User: The target is 2-amino-4-hydroxy-6-hydroxymethyldihydropteridine pyrophosphokinase from unclassified Candidatus Hydrogenedentes: MNEPSFKTCYISVGGNIHPEETIPRALEMLHAAHIIRGISTFYRTPPINRPEQPHYLNGAVMLPFEGQLRELKYAVLRPIEEALGRKRTVDKFAARAIDLDVVLCGQLVIEEPGLVIPDPDIRKRPFLAAALLELNRALVLPDDNTSLRALVNDEQRRALVPDVPFTTLLRERFLK

The starting binder is a nanobody: EVQLVESGGGLVQAGGSLRLSCVASGITLSSHVMAWYRQPPGNERDWVATIFKSSTYYADSVKGRFTVSRDNAKNTLYLQMNSLEPEDTATYYCWDLQRRIWGQGTLVTVSS

In silico complex, binder last:
Amino acid sequence: MNEPSFKTCYISVGGNIHPEETIPRALEMLHAAHIIRGISTFYRTPPINRPEQPHYLNGAVMLPFEGQLRELKYAVLRPIEEALGRKRTVDKFAARAIDLDVVLCGQLVIEEPGLVIPDPDIRKRPFLAAALLELNRALVLPDDNTSLRALVNDEQRRALVPDVPFTTLLRERFLK
Amino acid sequence: EVQLVESGGGLVQAGGSLRLSCVASGITLSSHVMAWYRQPPGNERDWVATIFKSSTYYADSVKGRFTVSRDNAKNTLYLQMNSLEPEDTATYYCWDLQRRIWGQGTLVTVSS
Repeated sequence: MNEPSFKTCYISVGGNIHPEETIPRALEMLHAAHIIRGISTFYRTPPINRPEQPHYLNGAVMLPFEGQLRELKYAVLRPIEEALGRKRTVDKFAARAIDLDVVLCGQLVIEEPGLVIPDPDIRKRPFLAAALLELNRALVLPDDNTSLRALVNDEQRRALVPDVPFTTLLRERFLK
Repeated sequence: EVQLVESGGGLVQAGGSLRLSCVASGITLSSHVMAWYRQPPGNERDWVATIFKSSTYYADSVKGRFTVSRDNAKNTLYLQMNSLEPEDTATYYCWDLQRRIWGQGTLVTVSS
């Protein structure tokens, strides 16, 4: 009866410097380490003040994980960010090229320096609550049992701008 | 059961070259994200290079001088270090992203 206990962890994924190249590369590395079991819609934020500035793409993935969440953050996610987000690449992987954050994992509640689970951004960012609900419609925040459904209304959900071709590409590549 | 063993460190004069090896057992390197890190004396561990499939990535301080590679038949990761500088003096570690394990390290000393 004492099997290794896997939890479903939810990772927010975002970037604004060549995200159509950088996000798939990050997911390849993550998937090799931990099999991705779900990919939310990725949402697009167009450039606000300059047409040549890169757009943002933001979404979430879910994967099974066993072990300490600090290991996921610092031994898995951070090394991927380091490899892909360096400021001197010809591919423009400069600052904000890729962000990978664990935001929710099973029923864990953690409040440590550098690691706060559930991530406060779930309540602050409509795209993140929407993405997580898409991955699991029954999600509640384990710290106070708030349903994620209560965190995003229909108006907020409709204001999100999905990138359907990019989302489809990711799902076909990683979720066969 | 999974083990990474670094070798190839030693004393070298500035401008010289060394090749580090990291032999893996209990895993198949070809499917893993593998990296080299280094820890200069009295300092924190710094990222040096990463290899995944056919892609390689380098820290700015070593780009153009260091090359990461692997030999899948020998299950071995390499770091070819050219044009060594005293600032490259450190203990070098290989690291496996999937297993989240470090080797024991190999010391490189670059003398002026």

Where do they meet?

Expert: On a mostly helical patch, where the target's Met29, Ala32, Ala33, Ala75, Val76, Pro79, Ala83 and Leu84 offer nonpolar surface alongside Glu28, Glu71 and Glu82. Numbering is sequential along each chain and follows no antibody scheme. All structures are computed, and every effect is a model's assessment of the interface, not a measurement.

User: The binder's Tyr57, in CDR2, rests against the target's Met29, Ala83 and Leu84. What does Tyr57 to Leu do to affinity?

Expert: It sharply reduces predicted affinity, and no reliable complex emerges. Leucine may be too small to replace the ring across this patch.

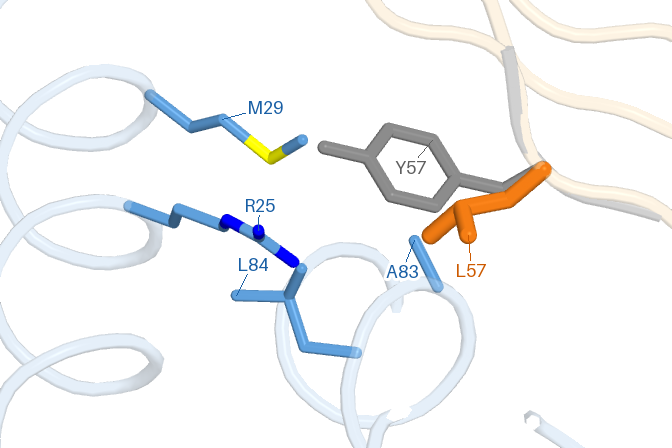
Tyr57 to Leu is overlaid on the earlier pose, with the old side chain gray, the new one orange, and target Arg25, Met29, Ala83 and Leu84 blue. In every panel, a dashed line is a polar contact in that particular model; the discussion ignores those that don't recur across predictions.

User: Phe52, also in CDR2, touches target Glu28, Met29 and Ala32. Tell me whether Phe52 to Tyr with Tyr57 to Asn gains or loses affinity.

Expert: It loses heavily in the prediction, leaving the pose uncertain. Asparagine would cover less nonpolar surface, but either mutation could be responsible.

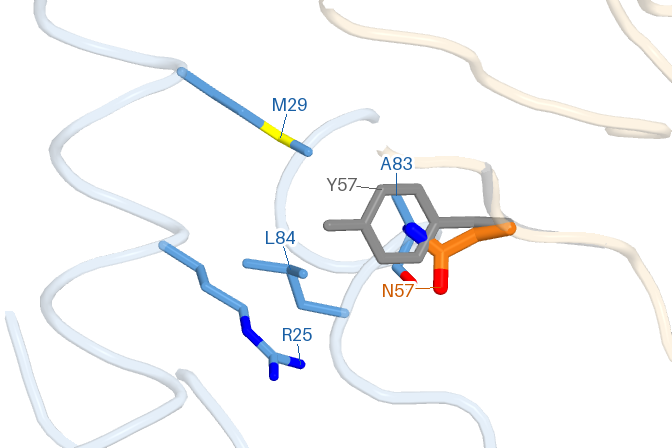
Tyr57 to Asn is overlaid on the earlier pose beside target Met29, Ala83 and Leu84.

User: CDR1's Val33 touches target Met29. CDR3's Arg100 meets target Phe65, Ala75 and Val76, hydrogen-bonds to Glu66's backbone and forms a salt bridge with Glu71. Would combining Val33 to Tyr, Phe52 to Trp and Arg100 to Ala hurt binding?

Expert: Yes, it's predicted to hurt badly, with no dependable placement. Larger rings might crowd Met29, while alanine gives up arginine's reach.

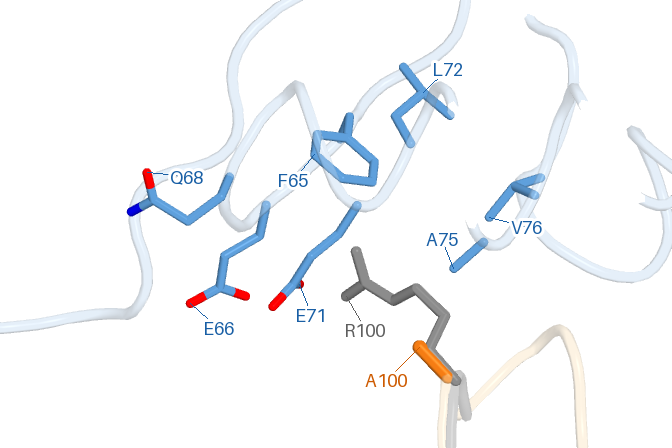
Arg100 to Ala is overlaid on the earlier pose near target Phe65, Glu66, Glu71 and Val76.

User: What does Tyr57 to Met do on the target's Met29, Ala83 and Leu84 patch?

Expert: It reduces predicted affinity, though less severely than leucine. The pose is again unsettled, which suggests a flexible nonpolar chain cannot replace the ring. The starting design remains the current lead.

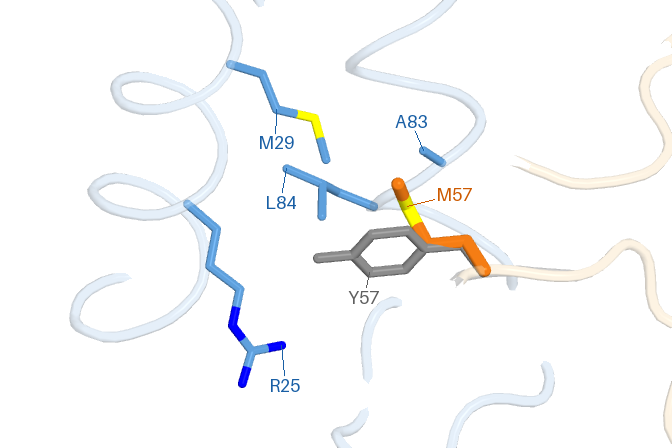
Tyr57 to Met is overlaid on the earlier pose beside target Met29, Ala83 and Leu84.

User: CDR3's Gln98 lies against target Ala32 and Ala33. Does the Gln98 to Val variant gain or lose affinity?

Expert: It gains predicted affinity and becomes the current lead. Valine touches Ala33, while the binder's Arg100 loses contact with target Ala75. A compact nonpolar side chain probably suits this alanine surface better than an amide.

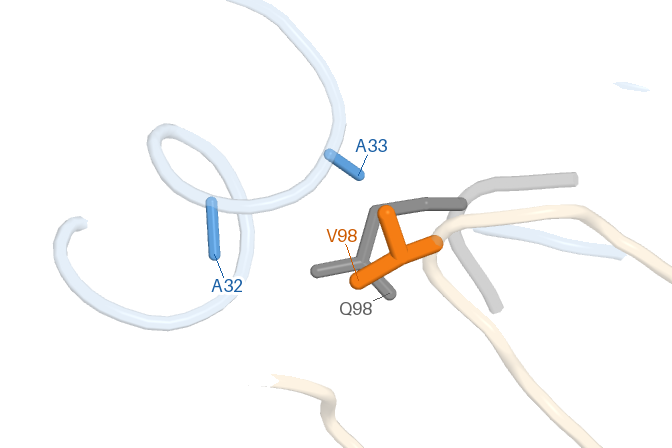
Gln98 to Val is shown beside target Ala32 and Ala33.

User: In this lead, CDR2's Thr50 touches target Ala83, Tyr57 also hydrogen-bonds to target Arg25, and Arg100 keeps its salt bridge. Would Thr50 to Ile, Tyr57 to Phe and Arg100 to Lys together hurt?

Expert: Yes, predicted binding falls steeply, and the nanobody cannot be placed reliably. Losing the hydroxyls at 50 and 57 may matter, but no mutation is isolated.

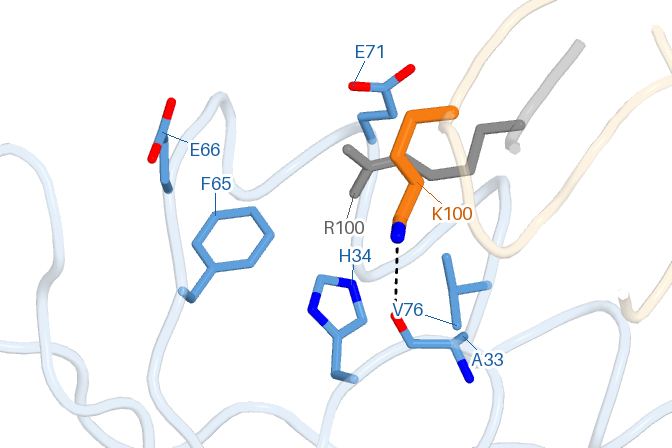
Arg100 to Lys is shown near target His34, Phe65, Glu71 and Val76.

User: In CDR2, Ser55 hydrogen-bonds to target Arg25 and Ala59 makes no lasting contact. Arg100 meets target Phe65, Glu71 and Val76. What do Ser55 to Asp, Ala59 to Glu and Arg100 to Lys do?

Expert: They raise predicted affinity, and all three enter the current lead. Lys100 hydrogen-bonds to target His34 and lies along Glu71, Ala75 and Val76, without the salt bridge. Neither new acid has a consistent partner, so lysine's fit is a plausible explanation, though the altered charge could contribute.

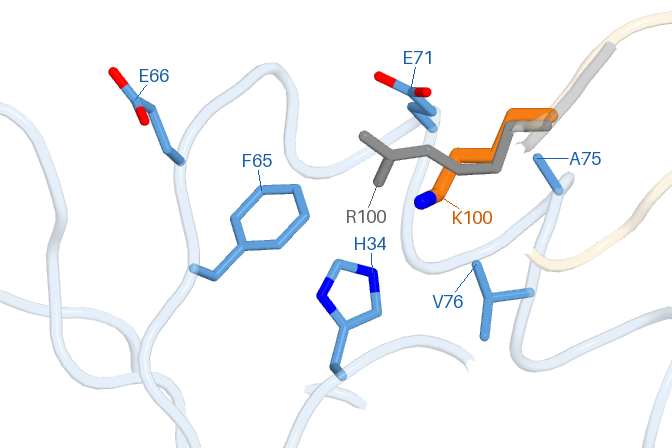
Arg100 to Lys is shown near target His34, Glu71, Ala75 and Val76.

User: With Val33 on target Met29, Asp55 free and Lys100 at target His34, does combining Val33 to Ile, Asp55 to Ser and Lys100 to Arg gain or lose affinity?

Expert: It loses a great deal of predicted affinity. Ile33 still touches Met29, Ser55 grazes target Arg25, and Arg100 regains the Glu71 salt bridge but leaves His34, Ala75 and Val76. Elsewhere, the binder's Lys53 pairs with target Glu28, while Tyr57 loses Met29 and Val98 loses Ala33. The new charge pairs apparently cannot repay the lost contacts.

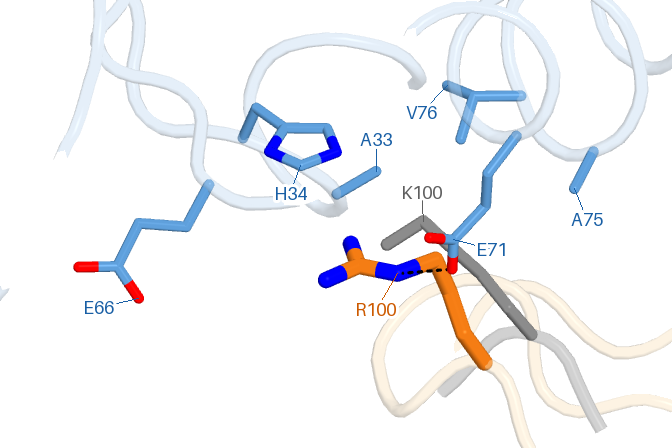
Lys100 to Arg is shown near target His34, Glu71, Ala75 and Val76.

User: CDR1's Ser31 brushes target Ala32, Tyr57 covers its usual patch, and CDR3's Leu97 sits on target Val76 and Pro79. Would Ser31 to Tyr, Tyr57 to Leu and Leu97 to Arg hurt?

Expert: Yes, a large loss is predicted, with no trustworthy pose. Leu57 was already unfavorable alone, and arginine would probably bring charge onto nonpolar surface.

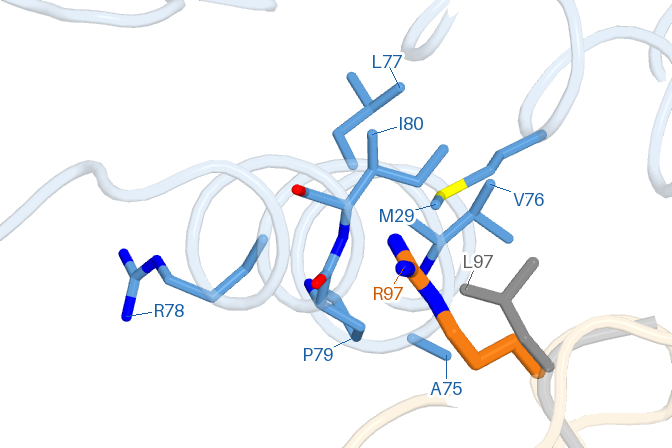
Leu97 to Arg is overlaid on the earlier pose near target Val76, Pro79 and Ile80.

User: CDR3's Arg99 has no regular partner on the target. What does Arg99 to Lys do to affinity?

Expert: It leaves predicted affinity about the same and is not kept. Lysine preserves the charge and likewise finds no partner, which may explain the indifference.

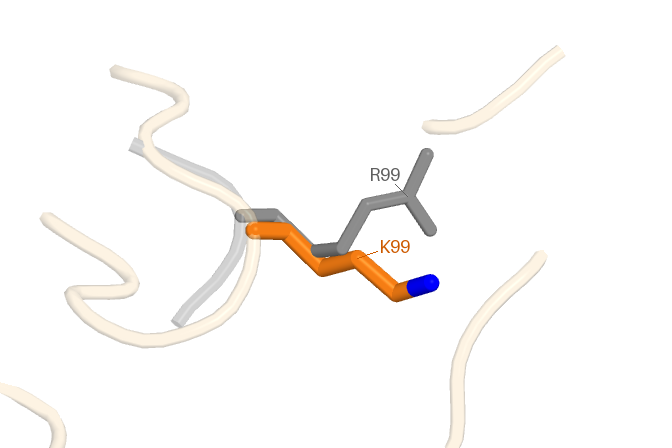
Arg99 to Lys is shown with no target residue close enough to draw.

User: Tell me whether Phe52 to Lys, replacing the ring against target Glu28, Met29 and Ala32, gains or loses affinity.

Expert: It loses by a wide margin in the model, and the complex becomes uncertain. Although Glu28 offers an opposite charge, this spot seems to need the ring's broad nonpolar face.

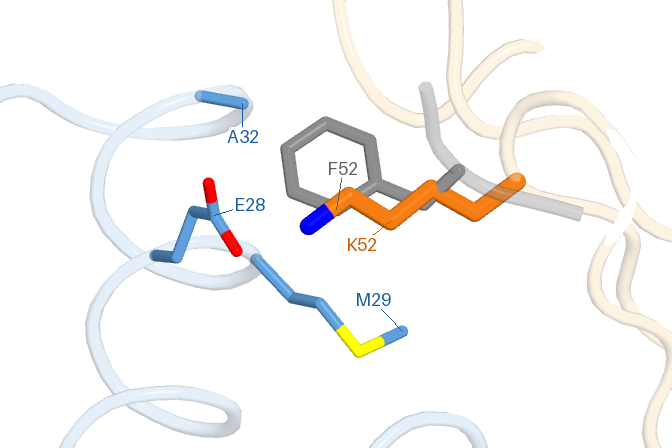
Phe52 to Lys is shown beside target Glu28, Met29 and Ala32.

User: Phe52 and Tyr57 share target Met29, and Val98 now touches target Ala32 and Ala33. Would Phe52 to Glu, Tyr57 to Gln and Val98 to Leu hurt?

Expert: Yes, they're expected to hurt severely, and no clear arrangement emerges. Removing both rings and placing an acid near target Glu28 are likely costs. Leucine's own effect cannot be separated.

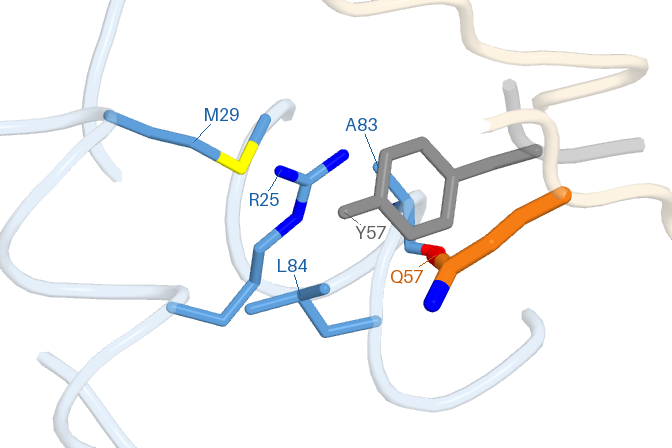
Tyr57 to Gln is shown beside target Arg25, Met29, Ala83 and Leu84.

User: Ser31 skims target Ala32, and CDR3's Trp95 contacts target Ala75. What do Ser31 to Asn and Trp95 to Phe do?

Expert: They leave computed affinity essentially unchanged, so the current lead stands. Both new residues keep the old contacts, suggesting that a smaller ring suffices at 95.

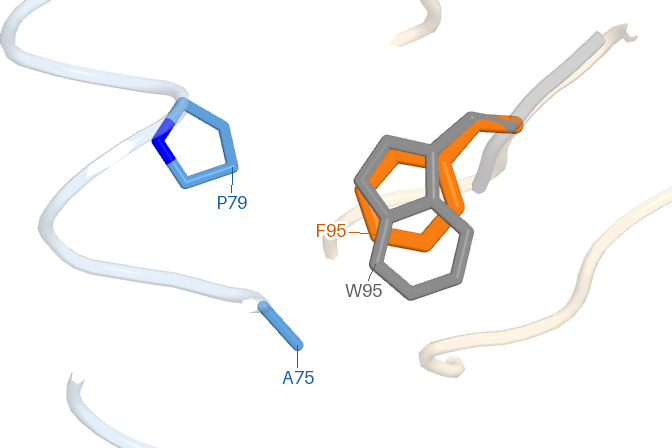
Trp95 to Phe is shown beside target Ala75 and Pro79.

User: Val98 sits on the target's Ala32 and Ala33, and Lys100 bonds to its His34. Does reverting both, Val98 to Gln and Lys100 to Arg, gain or lose affinity?

Expert: It loses markedly in the prediction. Yet Gln98 touches both alanines, Arg100 keeps lysine's partners while adding target Phe65 and the Glu71 salt bridge, and Leu97 gains target Ile80. The contacts do not explain this loss.

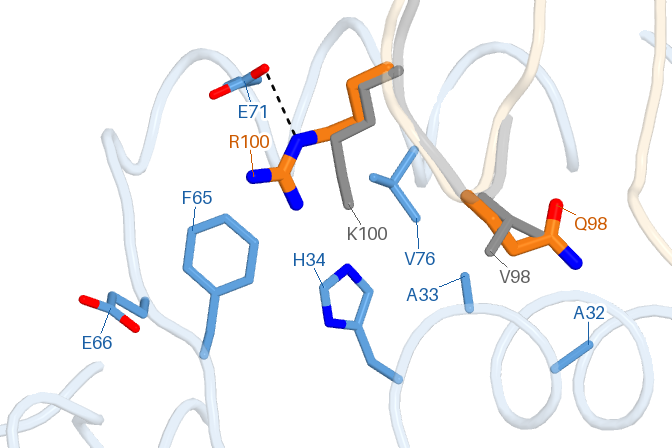
Val98 to Gln and Lys100 to Arg are shown near target Ala32, Ala33, His34 and Glu71.

User: With Trp95 on target Ala75 and Arg99 still unengaged, would Trp95 to Phe plus Arg99 to Lys hurt?

Expert: No, it's actually predicted to help, and both join the current lead. Phe95 touches target Pro79 as well as Ala75, while Lys99 stays free. The smaller ring may settle better here, but each mutation appeared earlier in a neutral variant, so neither earns sole credit.

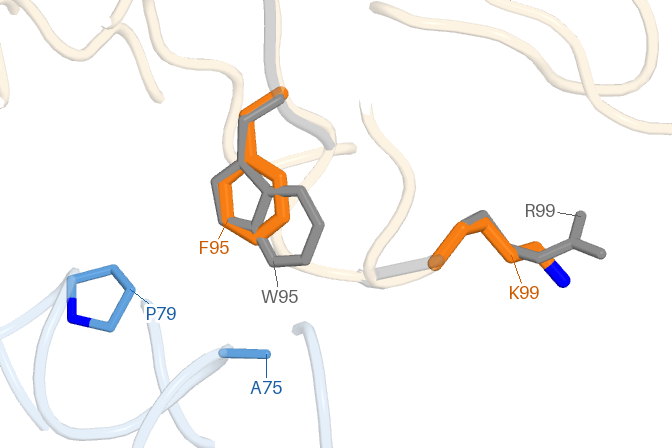
Trp95 to Phe and Arg99 to Lys are shown with target Ala75 and Pro79.

User: Thr50 rests against target Ala83. What does Thr50 to Tyr do to affinity?

Expert: It greatly reduces predicted affinity, leaving no convincing pose. There is probably too little room for a ring against that helix.

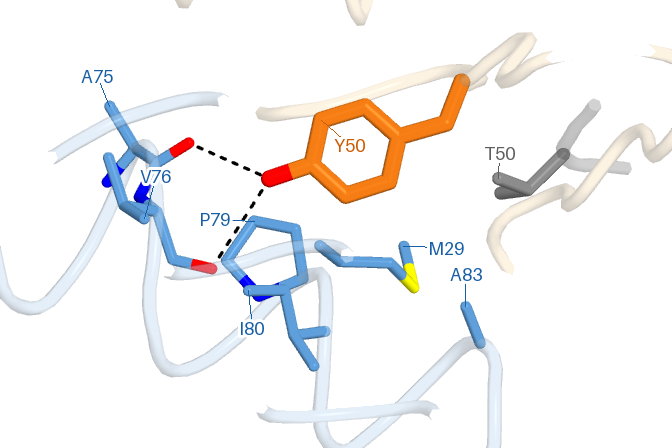
Thr50 to Tyr is shown near target Met29, Pro79, Ile80 and Ala83.

User: CDR2's Ser54 and Glu59 lack stable contacts, while Lys100 meets target His34, Glu71, Ala75 and Val76. Does combining Ser54 to Glu, Glu59 to Ala and Lys100 to Arg gain or lose affinity?

Expert: Modelled affinity falls far below the current lead's. Positions 54 and 59 stay unengaged. Arg100 trades His34 for target Phe65, Glu66's backbone and the Glu71 salt bridge, and Val98 loses target Ala32. Arginine may seat CDR3 less well, though the other mutations could also matter.

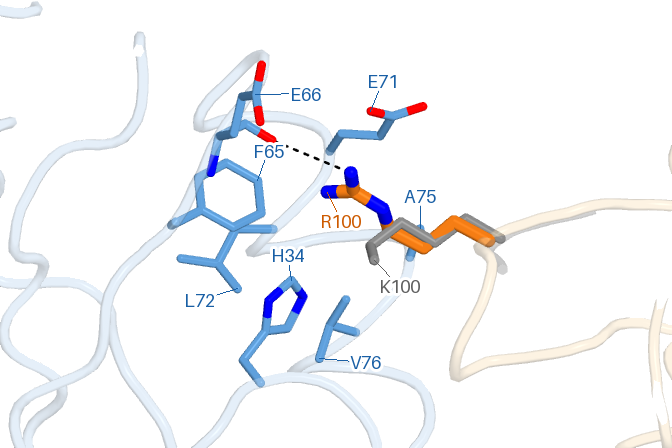
Lys100 to Arg is shown near target His34, Phe65, Glu66 and Glu71.

User: Which design is best overall?

Expert: The one carrying Ser55 to Asp, Ala59 to Glu, Trp95 to Phe, Gln98 to Val, Arg99 to Lys and Arg100 to Lys. It has a confidently modelled interface and is predicted to bind far better than the start.

Its sequence is: EVQLVESGGGLVQAGGSLRLSCVASGITLSSHVMAWYRQPPGNERDWVATIFKSDTYYEDSVKGRFTVSRDNAKNTLYLQMNSLEPEDTATYYCFDLVKKIWGQGTLVTVSS

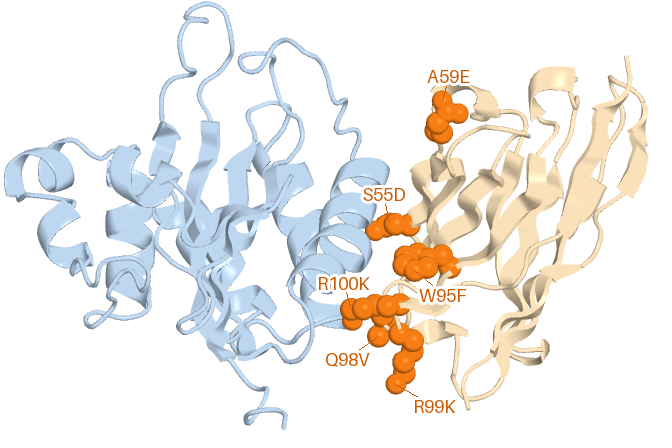
The whole final complex shows the target in pale blue, the binder in pale orange and the side chains that differ from the start as orange spheres.

User: What does this target want from a binder?

Expert: The predictions favor well-fitted nonpolar contact along its helices. In CDR2, that means the rings of Phe52 and Tyr57 around target Met29, and a small residue like Thr50 against target Ala83. Val33 also meets Met29, while the framework's Tyr37 hydrogen-bonds to target Glu82 and Trp47 lies against Glu82 and Ala83, though neither framework position was varied.

In CDR3, they favor a ring at 95 and leucine at 97 over target Ala75, Val76 and Pro79, with compact Val98 on target Ala32 and Ala33. Lys100, reaching target His34, appears preferable to arginine: every return to arginine fared much worse despite its salt bridge, although always alongside other mutations. The case for the acids at 55 and 59 is less clear, and Asp55 ends up near the like-charged target Glu28.

The predictions argue against replacing the rings at 52 or 57, adding a bulky side chain at 50 and, more tentatively, putting charge at 97. They also caution against choosing a variant just because it makes more contacts or salt bridges.